The target was a DUF2203 family protein from Paenibacillus.

Target sequence: MNRRFFTPREANELLPFIREDIVRLQKTKREFVEIALKLREMRITHEQASKEPPEDDLFQMEASMEFLQMEAKTLSDSIRLKGAELKDVDHGLVDFPARINGEEVLLCWKQGEERIEFYHGRDDGFRGRRPIPEGLE

Starting nanobody, numbered sequentially along the chain: QVQLVESGGGLVRPGGSLRLSCAASGSTFLISGMGWYRQAPGKQRELVARINNLGSIDYADSVKGRFTISRDNAKNAVYLQMNSLKPEDTAVYYCNAPGAFLGDFDYWGQGTQVTVSS

Computed backbone of the complex, before any changes:
């Protein structure tokens, strides 16, 4: 799949849609984790009582987790098809490929920020991000 | 949160053996498998071996027959037995664990150096 390069304006125009996908993905992850923790607790309880867990409960929990994983893939693919790179679900980190001064960089957005104002090199990550130079809209 | 800690790297002569270990800690129910990648100077990081939670194993062609990956579920650990080592195996070896919820959020260790030299 060919990589799309964004101007800051183009990336910011996508941001409302990216925000929505991130929120839904985070909700999906919370539901997945909740079921995974219940499953772990059920296994511990039945192991202590030397009993096997009920088969119907295991099947339903595993099926729910699989459904949530498929839903998560759909949401992640939605972000990628827009040309963005999802970096961190929990913190809502999303990068947008761009070119600044002829170099390939990543425009960087963190959930909670009103717009995209930072960028970094591919190997620098969030902690190495710098303000986007003025006039690059 | 998942942490991966590698050990077992070092210097070895050609034809020698090393065993790498990687232990996962934290929320290990969030990973769907574990494996090893390596990166030699000036080259791209490449898959070496991986084993998923169901026991399915995948090896790079360049290491088949020489390297063996195994898993200890009780310790949340994987091991890479590296036999018949060659100078071309010199690299930093990274432990990797794909995410169970969403497979595009891998966890990575800090890396351990393996050097195969006369």
């Amino acid at each position: 799949m060919n990589r799309r390069f964004f101007t800051p304006r183009e990336a910011n125009e996508l941001l409302p849609f990216i925000r929505e996908d991130i929120v839904r993905l985070q909700k999906t992850k919370r539901e997945f984790v909740e079921i995974a923790l219940k499953l772990r607790e059920m296994r511990i309880t039945h192991e202590q009582a030397s009993k096997e867990p009920p088969e119907d409960d295991l099947f339903q929990m595993e099926a729910s987790m699989e459904f949530l994983q498929m839903e998560a893939k759909t949401l992640s693919d939605s972000i990628r098809l827009k040309g963005a790179e999802l970096k961190d679900v929990d913190h809502g980190l999303v990068d947008f490929p761009a070119r600044i001064n002829g170099e390939e960089v990543l425009l960087c957005w963190k959930q909670g920020e009103e717009r995209i104002e930072f960028y970094h090199g591919r190997d620098d990550g969030f902690r190495g991000r710098r303000p986007i130079p003025e006039g690059l809209e | 949160q998942v942490q991966l800690v590698e050990s077992g790297g070092g210097l070895v002569r050609p034809g020698g053996s090393l065993r790498l270990s990687c232990a996962a800690s934290g929320s290990t129910f969030l990973i769907s498998g574990m494996g090893w990648y390596r990166q030699a100077p000036g080259k791209q990081r490449e898959l070496v071996a991986r084993i998923n939670n169901l026991g399915s194993i995948d090896y790079a062609d360049s290491v088949k027959g020489r390297f063996t990956i195994s898993r200890d579920n009780a310790k949340n650990a994987v091991y890479l037995q590296m036999n018949s080592l060659k100078p071309e195996d010199t690299a930093v070896y990274y432990c990797n664990a794909p995410g169970a919820f969403l497979g595009d959020f891998d966890y990575w260790g800090q890396g351990t150096q393996v050097t195969v030299s006369s």

Every structure and every verdict on binding here came from computation, not from experiment.

The first mutant combined four nanobody substitutions: phenylalanine 29 to aspartate in CDR1, and phenylalanine 101 to tyrosine, leucine 102 to tyrosine and phenylalanine 105 to alanine in CDR3. The starting nanobody had no reliable placement on the target, so the old residues had no assignable partners. The calculation disfavored the set. The mutant could not be placed reliably either, and no single substitution could be blamed.

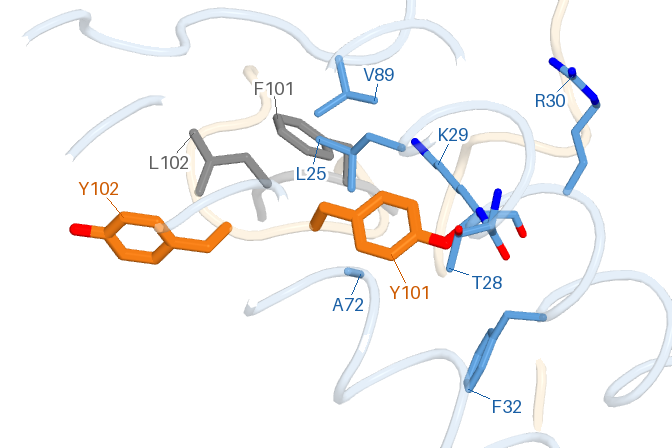
Phenylalanine 101 to tyrosine and leucine 102 to tyrosine near target Leu25, Lys29 and Phe32, with the old binder laid onto the new pose (old side chains gray, new ones orange, target residues blue). Dashes in these pictures mark polar contacts in a single prediction; the text follows the consensus of the predictions, so the two can differ.

The next mutant changed only leucine 102 to tryptophan, again without known contacts. The result was a predicted loss. The binding mode stayed uncertain, leaving no structural explanation.

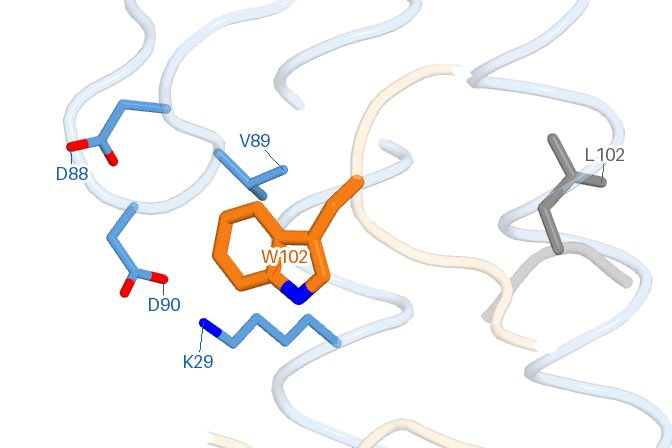
Leucine 102 to tryptophan near target Lys29, Asp88, Val89 and Asp90, with the old binder laid onto the new pose.

Phenylalanine 101 to leucine exchanged an aromatic ring, whose partners were still unknown, for a smaller aliphatic side chain. It was disfavored by the calculation, and the model remained too uncertain to show why.

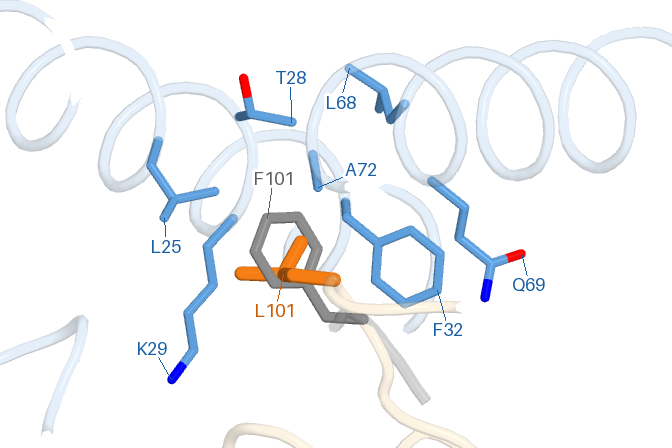
Phenylalanine 101 to leucine near target Thr28, Phe32, Leu68 and Ala72.

Phenylalanine 101 to tryptophan enlarged the same ring instead. A predicted loss followed, with no dependable view of the complex.

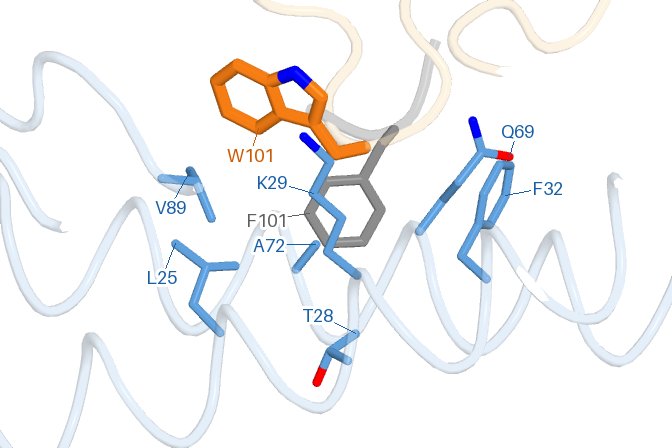
Phenylalanine 101 to tryptophan near target Leu25, Phe32, Gln69 and Ala72.

In CDR1, leucine 30 to glycine removed a side chain that likewise had no established contacts. The calculation disfavored it. Glycine gives up hydrophobic surface and loosens a loop, but the unsettled model could not confirm either cause.

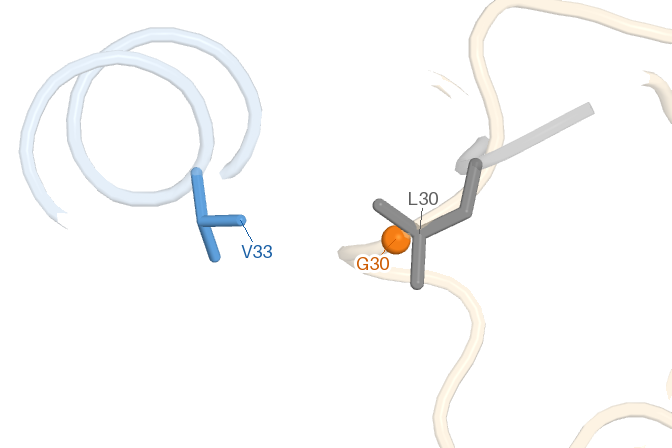
Leucine 30 to glycine near target Val33.

Glycine 99 to aspartate put a negative charge at a CDR3 position with no known partner. This was a predicted gain, and the mutant became the parent sequence. The nanobody could now be placed on the target, although Asp99 made no consistent contact. Replacing a flexible glycine may have restrained the loop.

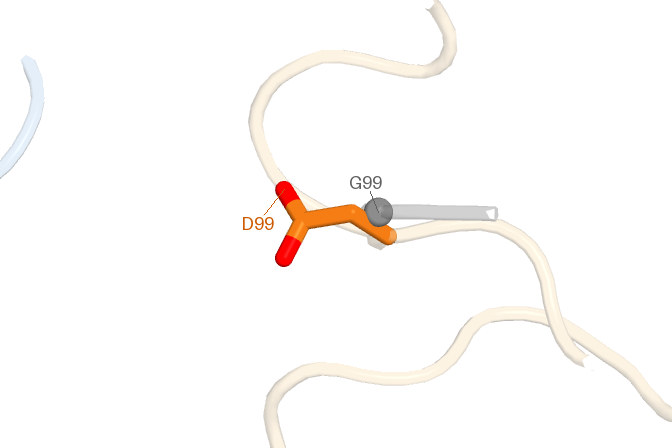
Glycine 99 to aspartate, with no target residue close enough to draw.

In CDR2, leucine 54 to arginine replaced a residue that had no lasting contact with the target. The calculation favored it, so it joined Asp99 in the parent sequence. Arg54 had no steady partner either, and the contacts did not explain the gain.

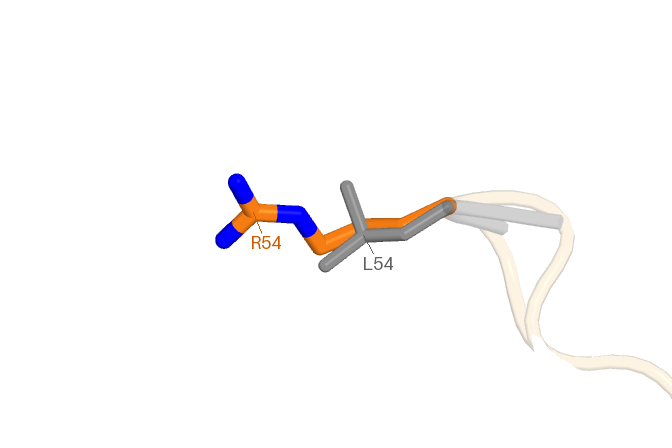
Leucine 54 to arginine, with no target residue close enough to draw.

The following mutant changed phenylalanine 101 to isoleucine. In the parent sequence, the ring lay against the target's helical residues Leu25, Thr28, Lys29, Phe32 and Ala72. The substitution brought a predicted gain and was carried forward.

Ile101 gave up target Leu25, kept the other partners and reached Leu68 and Gln69. The nanobody shifted: its Gln1 met target His91, its Thr28 met target Val33, and its Leu30 met target Arg40. Meanwhile, its Phe29 left target Val33 and Leu37, and its Ala100 drew back from target Phe32. A compact side chain, branched close to the backbone, probably fitted this helical surface better than a ring. Leucine had not helped, so exact shape may have mattered, though leucine was tested before Asp99 and Arg54 were present.

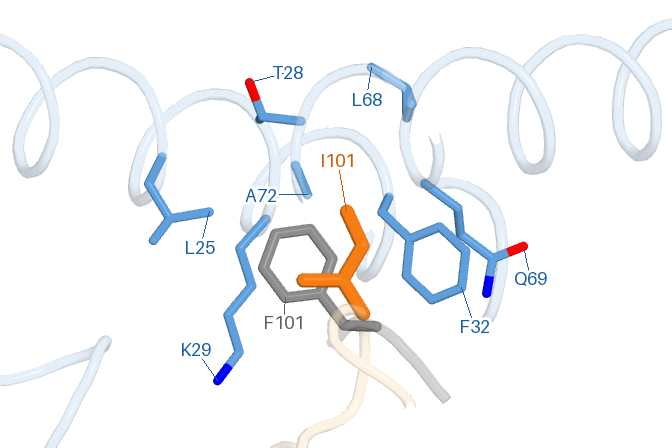
Phenylalanine 101 to isoleucine among target Leu25, Thr28, Lys29, Phe32, Leu68, Gln69 and Ala72.

Leucine 30 to proline altered the CDR1 residue now resting against target Arg40. It was disfavored by the calculation. Pro30 still touched Arg40, so the loss did not come from a missing partner. Proline and the earlier glycine both shorten the side chain and change backbone preferences, and either effect could have been unhelpful.

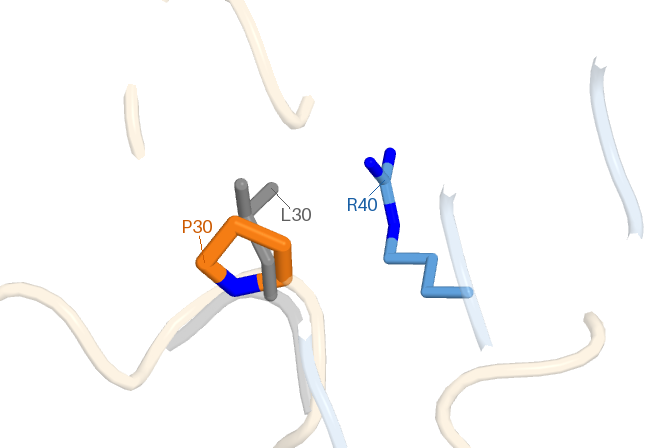
Leucine 30 to proline beside target Arg40.

Tyrosine 107 to glutamate replaced a CDR3 ring that leaned on target Asp88. The predicted loss was large, and the nanobody no longer had a reliable placement. A plausible cause was repulsion, since the substitution put a carboxylate where it could face the target's own.

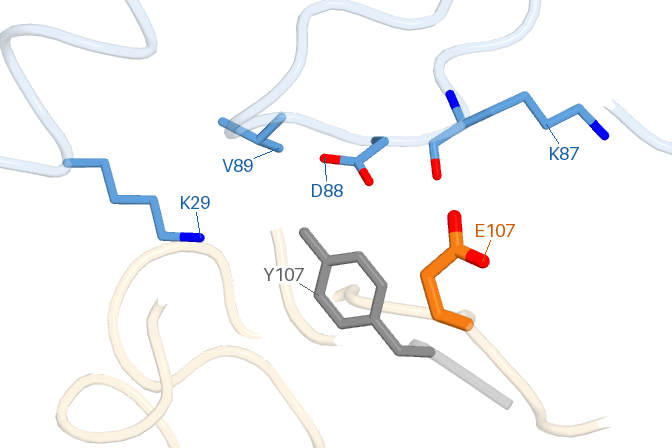
Tyrosine 107 to glutamate near target Lys87, Asp88 and Val89, with the mutant laid onto the earlier design's pose.

Next came aspartate 99 to serine. In the current parent sequence, Asp99 formed a salt bridge with target Lys29. The calculation strongly disfavored the mutant, and its binding mode became uncertain. Serine can form hydrogen bonds but carries no charge, which suggested that the ion pair helped hold CDR3 in place.

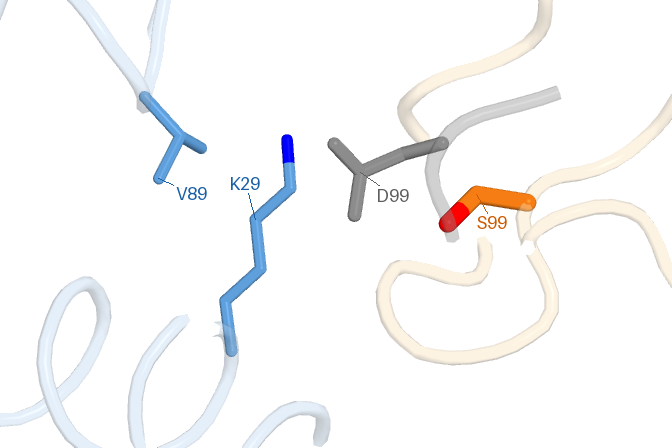
Aspartate 99 to serine near target Lys29 and Val89.

Isoleucine 101 to tyrosine put a ring into the site lined by target Thr28, Lys29, Phe32, Leu68, Gln69 and Ala72. A large predicted loss resulted. Tyr101 hydrogen-bonded to the backbone of target Leu25 and Lys29 and packed much as phenylalanine had, abandoning Leu68 and Gln69.

The nanobody moved, losing the contacts its Gln1, Thr28 and Leu30 had gained with isoleucine. Its Phe29 returned to target Val33 and Leu37, and its Arg54 formed a salt bridge with target Glu66. The new polar bonds apparently could not make up for a less suitable seating on the helices.

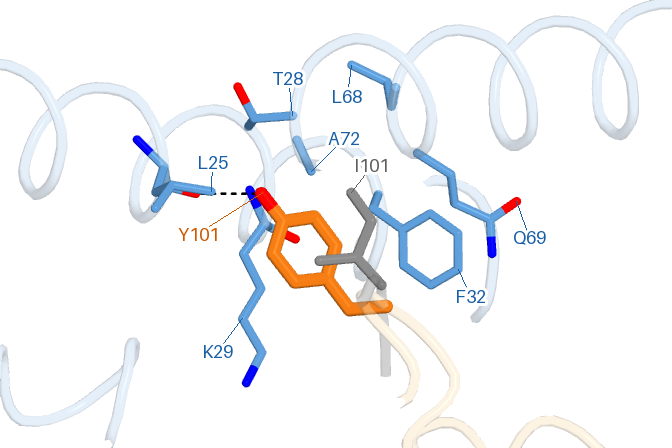
Isoleucine 101 to tyrosine among target Leu25, Lys29, Phe32, Leu68, Gln69 and Ala72.

Aspartate 99 to tyrosine exchanged the partner of target Lys29 for a large neutral residue. It was heavily disfavored by the calculation, and no dependable complex emerged. Glycine, serine and tyrosine had now all left the placement uncertain despite their different sizes, pointing to the missing charge as the likely common factor.

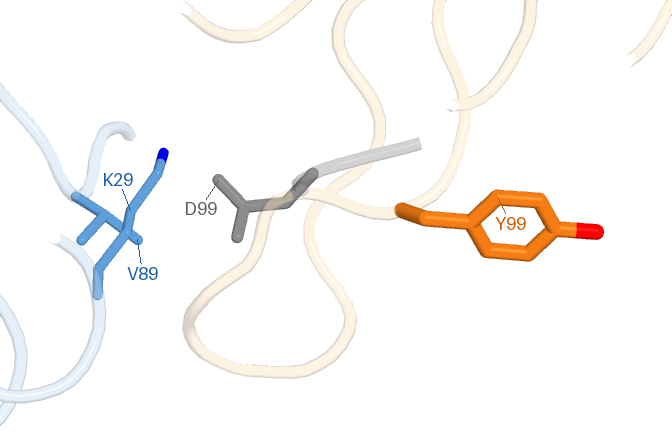
Aspartate 99 to tyrosine near target Lys29 and Val89, with the mutant laid onto the earlier design's pose.

Another mutant combined threonine 28 to asparagine, leucine 30 to isoleucine, arginine 54 to leucine and isoleucine 101 to phenylalanine. In the parent sequence, Thr28 touched target Val33, Leu30 touched target Arg40, and Arg54 lay against the like-charged target Arg43. Ile101 occupied its site between target Phe32 and Leu68. Together, the substitutions gave a large predicted loss.

The nanobody shifted again. Asn28 hydrogen-bonded to target Asp90, Leu54 had no consistent partner, and Phe101 traded target Leu68 and Gln69 for Leu25. Ile30 took over target Val33, Ala36 and Leu37 from nanobody Ile31 and also touched Phe32. Nanobody Ala100 gained packing against target Phe32 and a backbone hydrogen bond to Gln69. Two earlier favored substitutions had been reversed, which may have contributed, but the individual effects could not be separated.

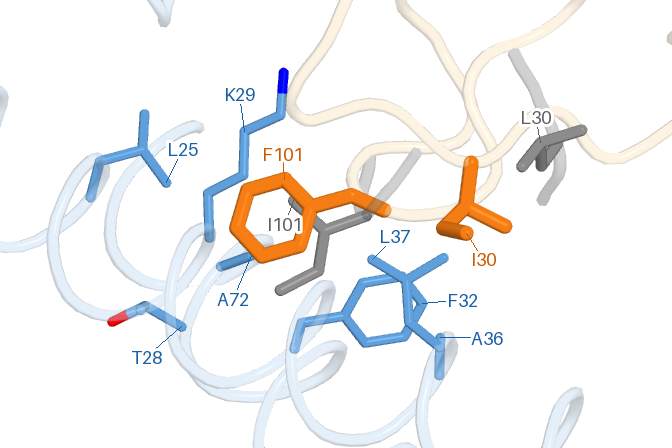
Isoleucine 101 to phenylalanine and leucine 30 to isoleucine near target Leu25, Phe32, Ala36, Leu37 and Ala72.

A further mutant paired asparagine 52 to threonine in CDR2 with alanine 100 to valine, glycine 103 to proline and aspartate 104 to glutamate in CDR3. Ala100 only grazed target Lys29, Phe32 and Val33, and the other three had no regular contacts. The calculation favored the combination, and all four entered the parent sequence.

Val100 packed against target Phe32, Pro103 brushed target Gln69, Glu104 brushed target Ser76, and Thr52 had no steady partner. Nanobody Ile101 gained a backbone hydrogen bond to target Gln69, while Tyr107 lost its contact with target Asp88, so that contact was apparently dispensable. Fuller packing by valine and a loop stiffened by proline were both reasonable explanations, but neither was tested alone.

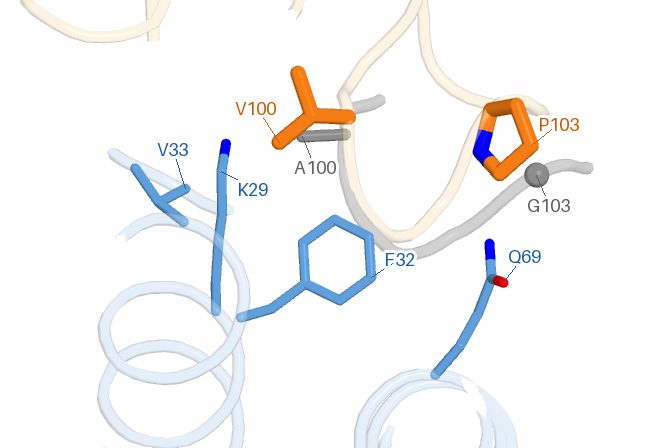
Alanine 100 to valine and glycine 103 to proline near target Lys29, Phe32, Val33 and Gln69.

Phenylalanine 105 to tryptophan enlarged a CDR3 ring that rested on the target's strand residues Leu86 and Lys87. The outcome was a predicted loss, and Phe105 was retained. Trp105 touched the same residues, so its extra bulk found no new partner and may have fitted less comfortably.

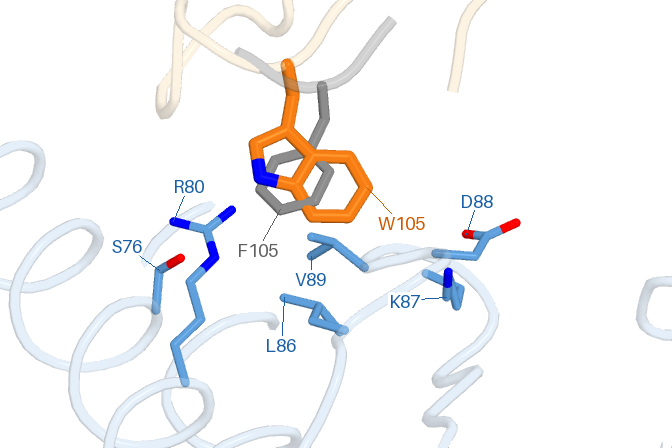
Phenylalanine 105 to tryptophan near target Ser76, Arg80, Leu86 and Lys87.

The best design overall carried Thr52, Arg54, Asp99, Val100, Ile101, Pro103 and Glu104. The calculation favored it by a wide margin over the starting nanobody and modelled its interface with confidence.

Best sequence: QVQLVESGGGLVRPGGSLRLSCAASGSTFLISGMGWYRQAPGKQRELVARITNRGSIDYADSVKGRFTISRDNAKNAVYLQMNSLKPEDTAVYYCNAPDVILPEFDYWGQGTQVTVSS

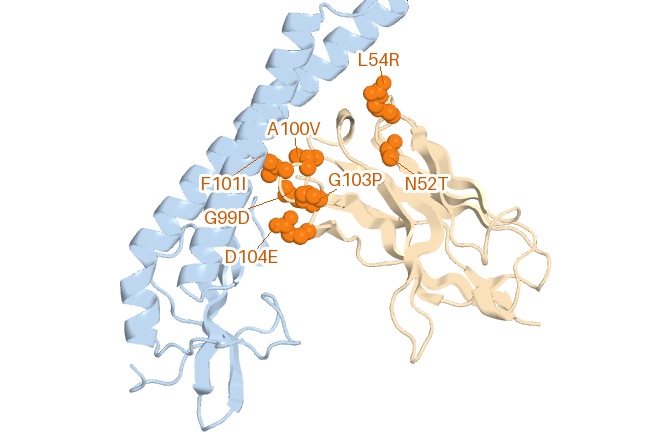
The whole final complex, with the target pale blue, the nanobody pale orange and the side chains that differ from the start as orange spheres.

Against this target, the predictions favored a largely hydrophobic CDR3 with a well-placed negative charge. The clearest preferences were aspartate at nanobody position 99, paired with target Lys29, and isoleucine at 101, reaching from target Thr28 and Phe32 across to Leu68, Gln69 and Ala72. Around them, Val100 covered target Phe32, Leu102 lay on target Leu25, Ala72 and Ser76, and Phe105 rested on target Leu86 and Lys87.

CDR1 extended the interface along the helix, with Thr28 on target Val33, Leu30 on target Arg40 and Ile31 on target Val33, Ala36 and Leu37. Nanobody Gln1 added a backbone hydrogen bond to target Asp90. Some like charges were tolerated, since Asp99 sat near target Asp90 and Arg54 near target Arg43.

The predictions argued against neutral residues at nanobody position 99, aromatic rings at 101, glycine or proline at 30, tryptophan at 102 or 105, and glutamate at 107, near target Asp88. Overall, they favored side chains that fitted the helices closely over ones that simply added bulk or hydrogen bonds.